# Side-chain edits in a minibinder against a BLUF domain-containing protein

The target is a BLUF domain-containing protein from Pseudomonadota.

Target sequence: MQSASPLTHLEADAASLLQRRISDMLYRLIYASRSCAFADHDLSEILEWSRAHNPEMGVTGVLCLLDGTYIEHLEGEESTVKSLFENIKHDHRHRDVTILDQRVIVRRAYPDWSLALRIWDERTKAIFRSFSPGQNLDLYKSDPSTSAPLVKALTRTENWIFQP

Starting binder sequence: SEEEMALAIIELRFESEEIVFNVVMMKLSPTSKKTIKKLLKVAKSTLKLVEEAEKEVIKNGYAEELLQEVKNIKKVVKRSIKSIKKLIKEA

The predicted pose of the binder on its target:
């Protein structure tokens, strides 16, 4: 029996249409990690792989490297994002991989970005401090409600090493 | 319905995050009182919708996860309103 039979009921049932919309929802996962090396070569490899593979997986997002700490925002289908994150956790180029926030979303924040970027500079430090009320710049202790806004603020800086 | 409320709460989370983003950008780059007051108006409207959603979640006995999310969004928006009022005072 083909899936076409379930589809023949969608026009007559508003509740069925709502359930389909819910099942088509996307997932967002934001994590931080510590870079094990600051070689330009490593960053280029990560970006090249992501730009080659993320589109076919339906994954979009942003990668930032700030003073030895990665922060990445991933969006896509929930099982795909979670599976990708499991691979990311085992990557030897970073450590202390920690989820900052994850949730169901209804639309992508970065639909055109297969992956991009970063430069650490005084502007990124200022952004960081604006989200941290104390003098201790510690991304790992940030409020989860600020993770997505922080990534968005970082994307508004210039001096990107790699562009989307 | 519970599904419709879940979608509405996801939209309110998005709006709360946009408000937080704008507060930070205004701290980093001084902005006119007029523009800051527009953000305050948006934040107050968002808070009203969050409070209405909270009431509906409680009234209808929807999932505890939805209640906790709407309470968290309410906390975030209230904190943002305080920050916006401070920015207006300092501008």
């Amino acid at each position: 029996m083909q899936s076409a039979s379930p589809l023949t009921h969608l026009e007559a049932d508003a509740a069925s249409l709502l359930q389909r919309r819910i099942s088509d929802m996307l997932y967002r996962l934001i994590y931080a990690s510590r870079s094990c090396a600051f070689a330009d070569h490593d960053l280029s490899e990560i970006l090249e792989w992501s730009r080659a593979h993320n589109p076919e997986m339906g994954v979009t997002g942003v990668l930032c490297l700030l003073d030895g700490t990665y922060i990445e925002h991933l969006e896509g289908e929930e099982s795909t994002v979670k599976s990708l994150f499991e691979n990311i956790k085992h990557d030897h180029r970073h450590r202390d991989v920690t989820i900052l926030d994850q949730r169901v979303i209804v639309r992508r924040a970065y639909p055109d970005w297969s992956l991009a970027l970063r430069i650490w500079d005084e502007r990124t430090k200022a952004i960081f401090r604006s989200f941290s009320p104390g003098q201790n710049l510690d991304l790992y202790k940030s409020d989860p409600s600020t993770s997505a806004p922080l990534v968005k603020a970082l994307t508004r800086t210039e001096n990107w090493i790699f562009q989307p | 319905s519970e599904e419709e409320m879940a979608l509405a709460i996801i939209e309110l989370r998005f709006e709360s995050e946009e408000i937080v983003f704008n507060v930070v950008m205004m701290k980093l780059s001084p902005t006119s009182k007029k523009t800051i007051k527009k953000l305050l108006k948006v934040a107050k409207s968002t808070l009203k919708l969050v409070e209405e959603a909270e009431k509906e979640v409680i009234k209808n006995g929807y999932a505890e996860e939805l209640l906790q999310e709407v309470k968290n969004i309410k906390k975030v928006v209230k904190r943002s309103i305080k920050s916006i009022k401070k920015l207006i005072k300092e501008a």

All structures here are computed, and every gain, loss or lack of change is a prediction, not a measurement.

## Helix 1 and the target's Ile105–Arg107 segment

Round 1 edits the binder's Ile10 to Val, Phe14 to Gln, Val20 to Ser and Lys74 to Ile, and is expected to leave affinity about unchanged. Phe14 only grazes target Arg107, whereas Gln14 lies against Ile105 and Arg107 and hydrogen-bonds to the backbone of Val106 and Arg107. Binder Glu11, however, trades its salt bridge with Arg107 for packing on Val106. The starting design remains the template.

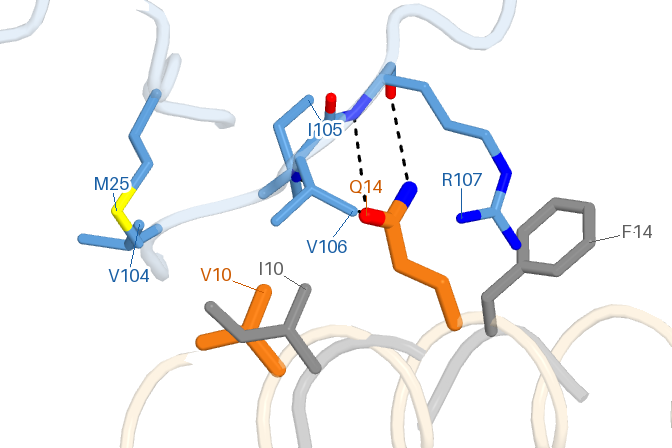
Ile10 to Val and Phe14 to Gln near target Val104 to Arg107, with old side chains gray, new ones orange and target residues blue. Only one of the repeated predictions is pictured each time, with dashes for its possible hydrogen bonds; the text follows the consensus of the predictions, so the two can differ.

Round 2, with Glu4 to Ile, Glu11 to Lys, Phe14 to Leu and Phe21 to Met, is a comparable predicted binder and is not kept. Lys11 places a positive charge near target Arg107, but the pose shifts and helix 1 finds new contacts with target Leu10 and Ala14, which may compensate. Met21 retains the phenylalanine's contacts with target Lys152, Ala153 and Arg156.

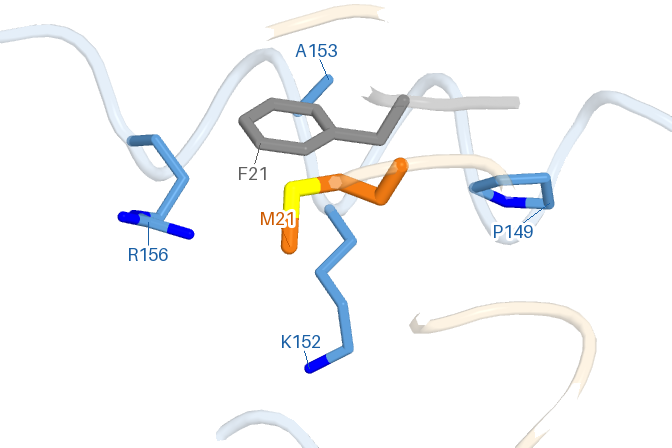
Phe21 to Met beside target Pro149, Lys152, Ala153 and Arg156.

Round 3 changes Glu3 to Ala, Glu17 to Arg and Glu18 to Gln, and is expected to reduce affinity sharply. No reliable pose emerges. In the template, Glu17 and Glu18 form salt bridges with target Arg28 and Lys152, so reversing one charge and removing the other plausibly disrupts docking.

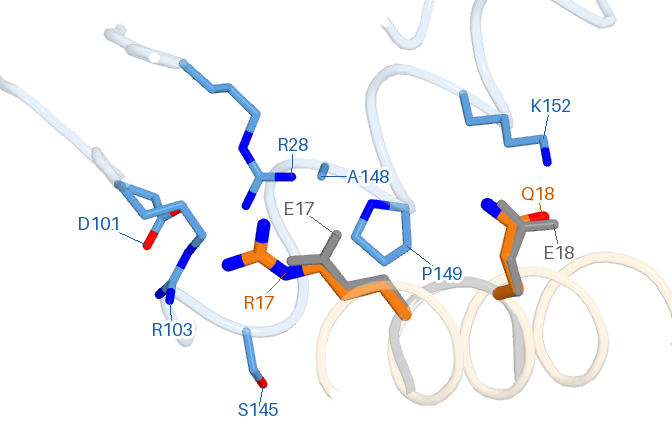
Glu17 to Arg and Glu18 to Gln, overlaid on the template pose near target Arg28, Pro149 and Lys152.

Round 4 combines Phe14 to Gln, Val20 to Ser and Asn22 to Glu. It is a better predicted binder and becomes the template. Gln14 again bonds to the target loop's backbone, which an amide can do and a phenyl ring cannot. Ser20 stays against target Pro149, and Glu22 has no lasting contact. The first two edits also appear in the neutral round 1, so the gain cannot be assigned to Gln14 alone.

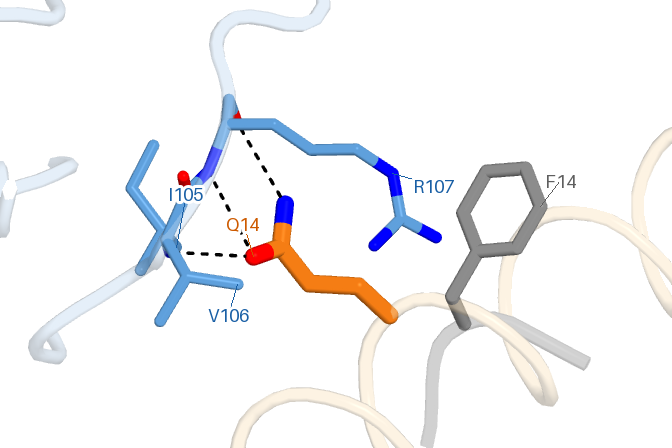
Phe14 to Gln beside target Ile105, Val106 and Arg107.

## Helix 1 and the target's basic residues

With Leu7 to Gln, Leu12 to Met and Arg13 to Trp, round 5 is expected to be a weaker binder. Gln7 keeps target Met25 but loses Leu18 and Arg21. Trp13 removes a positive charge from near target Arg28 and Arg103, yet the pose moves and binder Glu11 loses a salt bridge to Arg21. A polar residue at 7 or a bulky ring at 13 could be responsible.

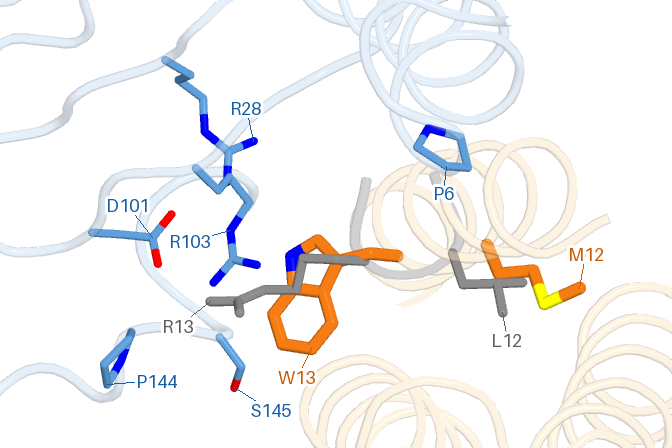
Arg13 to Trp and Leu12 to Met near target Arg28, Arg103 and Ser145.

Round 6 introduces Gln14 to Val, Glu15 to Asp, Glu18 to Gln and Thr35 to Trp, giving a much poorer predicted binder. Val14 cannot make the side-chain hydrogen bonds, and the shorter Asp15 loses the salt bridge to target Arg107, so both leave the loop as the pose shifts. Gln18 holds target Lys152 by a hydrogen bond in place of a salt bridge. Trp35, in helix 2, has no stable contact.

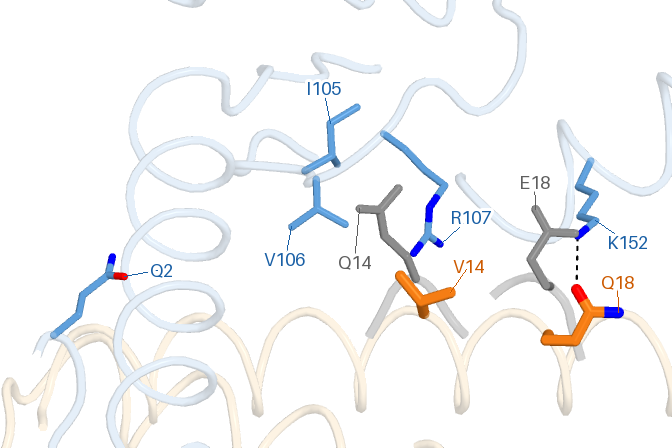
Gln14 to Val and Glu18 to Gln near target Ile105 to Arg107 and Lys152.

In round 7, Ile10 to Gln, Arg13 to Glu and Met25 to Leu are expected to reduce affinity greatly. The binder is not placed with confidence. Ile10 normally rests on target Val104, Ile105 and Val106, a nonpolar patch that probably suits glutamine poorly. Glu13 might seem a natural partner for target Arg103, but no benefit is evident in this combination.

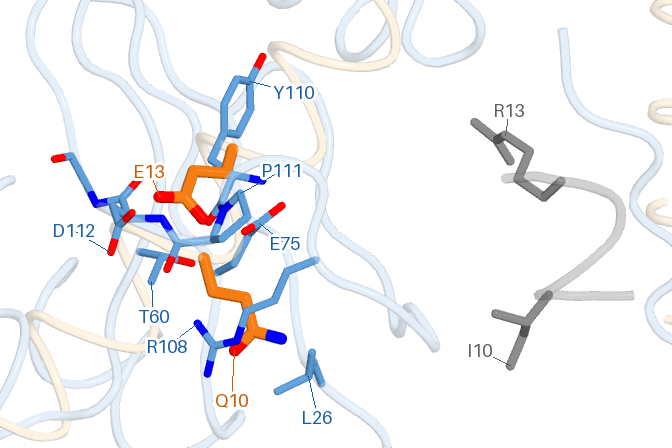
Ile10 to Gln and Arg13 to Glu, overlaid on the template pose, with target residues including Leu26, Arg108, Tyr110 and Trp113.

Round 8 makes Glu17 to Thr, Glu18 to Phe and Leu28 to Glu, and is expected to be a far weaker binder. Again the pose is uncertain. The edits remove the acidic partners of target Arg28 and Lys152 and put a charge where leucine covered target Ile127, any of which could be costly.

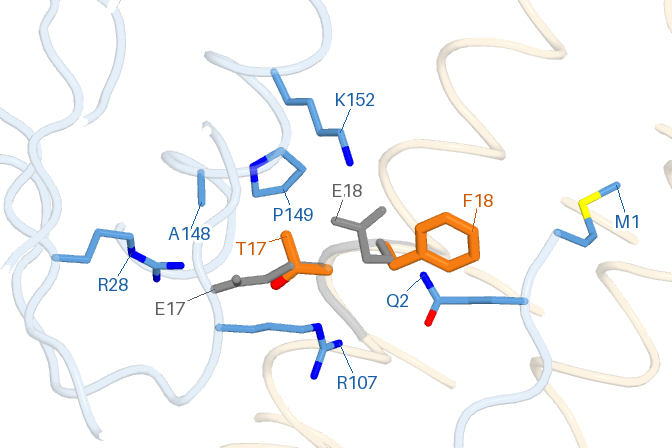
Glu17 to Thr and Glu18 to Phe, overlaid on the template pose near target Arg28, Pro149 and Lys152.

## The ends of helix 1 and the nonpolar contacts

Round 9 brings Leu7 to Val, Lys27 to Met, Glu52 to Lys and Lys74 to Ile. The set is expected to enhance affinity and becomes the template. Val7 keeps target Met25 while giving up Leu18 and Arg21, as Gln7 does in round 5, so those contacts appear dispensable. Met27, like the lysine, only brushes target Ser130, and positions 52 and 74, in helices 2 and 3, stay clear of the target. The contacts do not explain the gain.

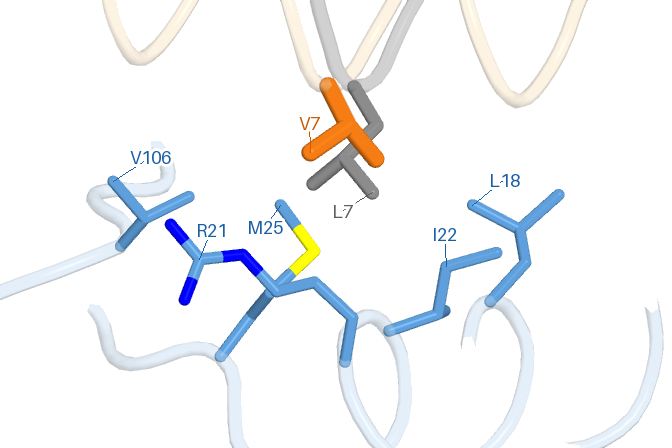
Leu7 to Val among target Leu18, Arg21, Ile22 and Met25.

Round 10, comprising Ile10 to Leu, Arg13 to Tyr, Gln14 to Trp and Glu69 to Ile, is a far poorer predicted binder. Leu10 moves off target Val104 and Ile105 toward Met25. Trp14 lies on the loop without glutamine's backbone bonds, and binder Glu15 loses its bridge to Arg107. Tyr13 hydrogen-bonds to target Arg103, but Ile69 abandons the salt bridge with that residue. New bridges elsewhere apparently do not compensate.

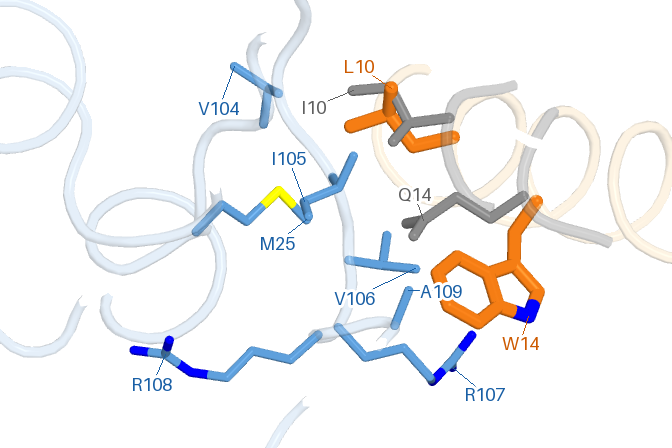
Gln14 to Trp and Ile10 to Leu near target Met25 and Val104 to Ala109.

For round 11, Glu11 to Asp, Glu17 to Phe, Val24 to Tyr and Met27 to Phe are expected to reduce affinity substantially. No dependable pose is found. Phe17 cannot pair with target Arg28, Asp11 may fall short of Arg21, and tyrosine may be too large where valine meets Ile127 and Phe131.

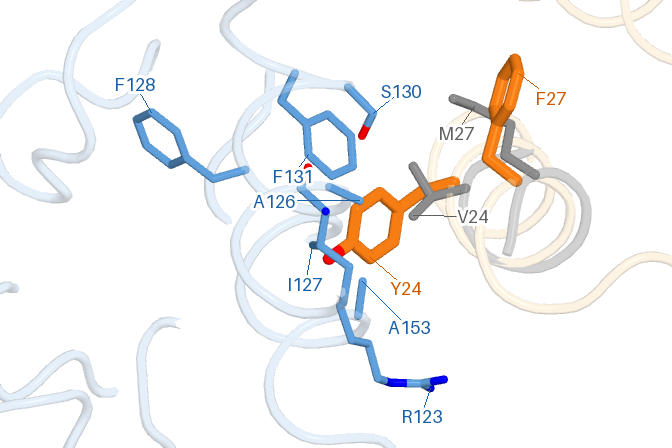
Val24 to Tyr and Met27 to Phe, overlaid on the template pose near target Ile127, Ser130 and Phe131.

## The middle of helix 1 and target Arg103

Round 12 edits Arg13 to Thr, Ser16 to Ala and Glu69 to Asp, with essentially no change in predicted affinity, and the template stands. Thr13 removes the like charge beside target Arg103 but scarcely reaches it, while Asp69 loses the salt bridge to it. The effects may cancel, or both may be minor. Position 16 makes no persistent contact.

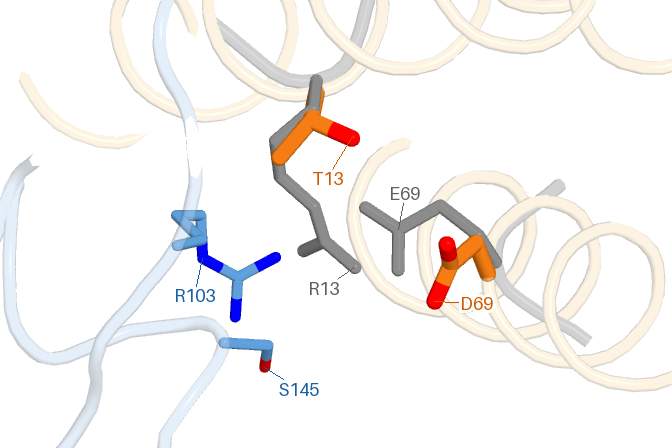
Arg13 to Thr and Glu69 to Asp near target Arg103 and Ser145.

Gln14 to Glu, Phe21 to Tyr and Met27 to Leu make round 13 a poorer predicted binder. Glu14 keeps the backbone bond to target Val106 but loses contact with Arg107, as does binder Glu15. Unlike an amide, a carboxylate cannot donate a hydrogen bond, which may matter here. Tyr21 and Leu27 reproduce the earlier contacts.

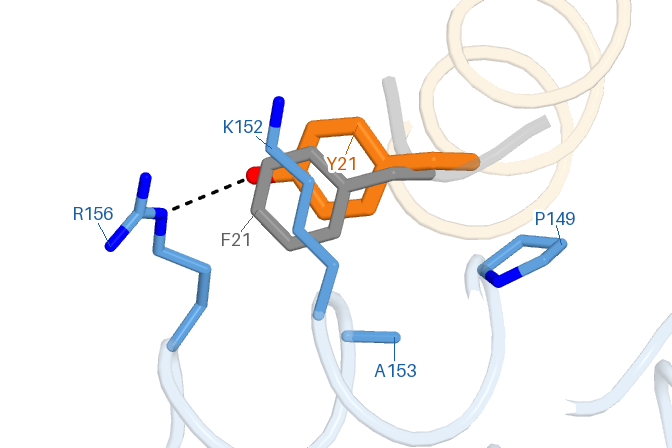
Phe21 to Tyr beside target Pro149, Lys152, Ala153 and Arg156.

Round 14 carries Arg13 to His, Glu17 to Ile, Glu18 to Arg and Ser20 to Pro, and is expected to be a weaker binder. His13 still meets target Arg103. Ile17 rests on target Ala148 and Pro149, but the salt bridges to Arg28 and Lys152 are gone, and Arg18 finds no partner. Pro20 still touches Pro149, though proline may strain the helix.

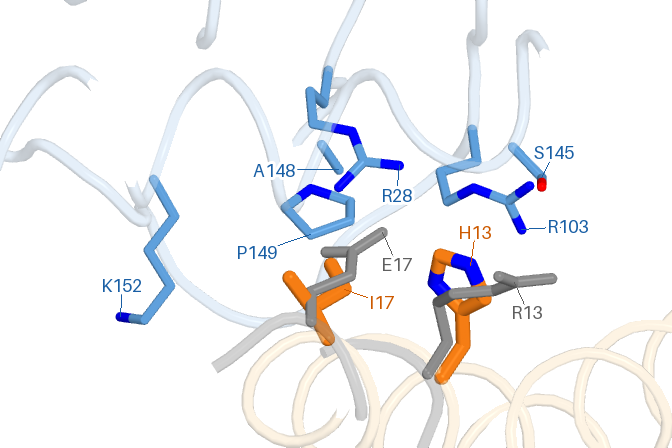
Glu17 to Ile and Arg13 to His near target Arg28, Arg103, Ala148 and Pro149.

Round 15 changes Glu4 to Pro, Arg13 to Phe and Glu18 to Asp, for a markedly poorer predicted binder. Pro4 and Phe13 remain on target Leu18 and Arg103, and Asp18 bridges to Arg107 as well as Lys152. Binder Val24 loses target Ile127, but the contacts hardly account for so large a drop.

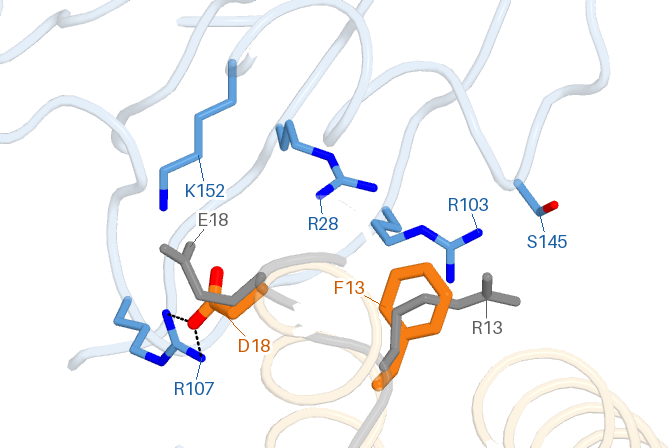
Arg13 to Phe and Glu18 to Asp near target Arg103, Arg107 and Lys152.

## What the target wants from a binder

The best design is the round 9 template, expected to be a stronger binder than the start, with a confidently modelled interface. It carries Leu7 to Val, Phe14 to Gln, Val20 to Ser, Asn22 to Glu, Lys27 to Met, Glu52 to Lys and Lys74 to Ile.

Final binder sequence: SEEEMAVAIIELRQESEEISFEVVMMMLSPTSKKTIKKLLKVAKSTLKLVEKAEKEVIKNGYAEELLQEVKNIIKVVKRSIKSIKKLIKEA

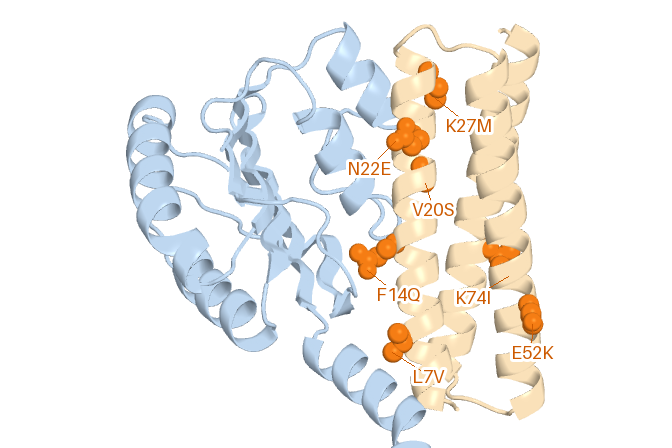
The final complex, with the target pale blue, the binder pale orange and side chains that differ from the start as orange spheres.

Because edits always come in groups, preferences at single positions are inferences. The predictions favor an interface carried by helix 1, with binder glutamates 11, 15, 17 and 18 facing target Arg21, Arg107, Arg28 and Lys152, respectively. Every round that replaces Glu17 or Glu18 fares worse. At binder position 14 they favor glutamine, which bonds to the backbone of target Val106 and Arg107.

Around these polar contacts, they favor nonpolar binder side chains: valine at 7 on target Met25, isoleucine or valine at 10 on Val104 to Val106, and Phe21, Val24, Met25 and Leu28 on the helical surface around target Ile127, Phe131 and Ala153. Serine suffices at 20. Best avoided, on these predictions, are aromatic rings at 13, loss of negative charge at 17 or 18, polar side chains at 10 or 28, prolines in helix 1, and aspartate in place of its interface glutamates.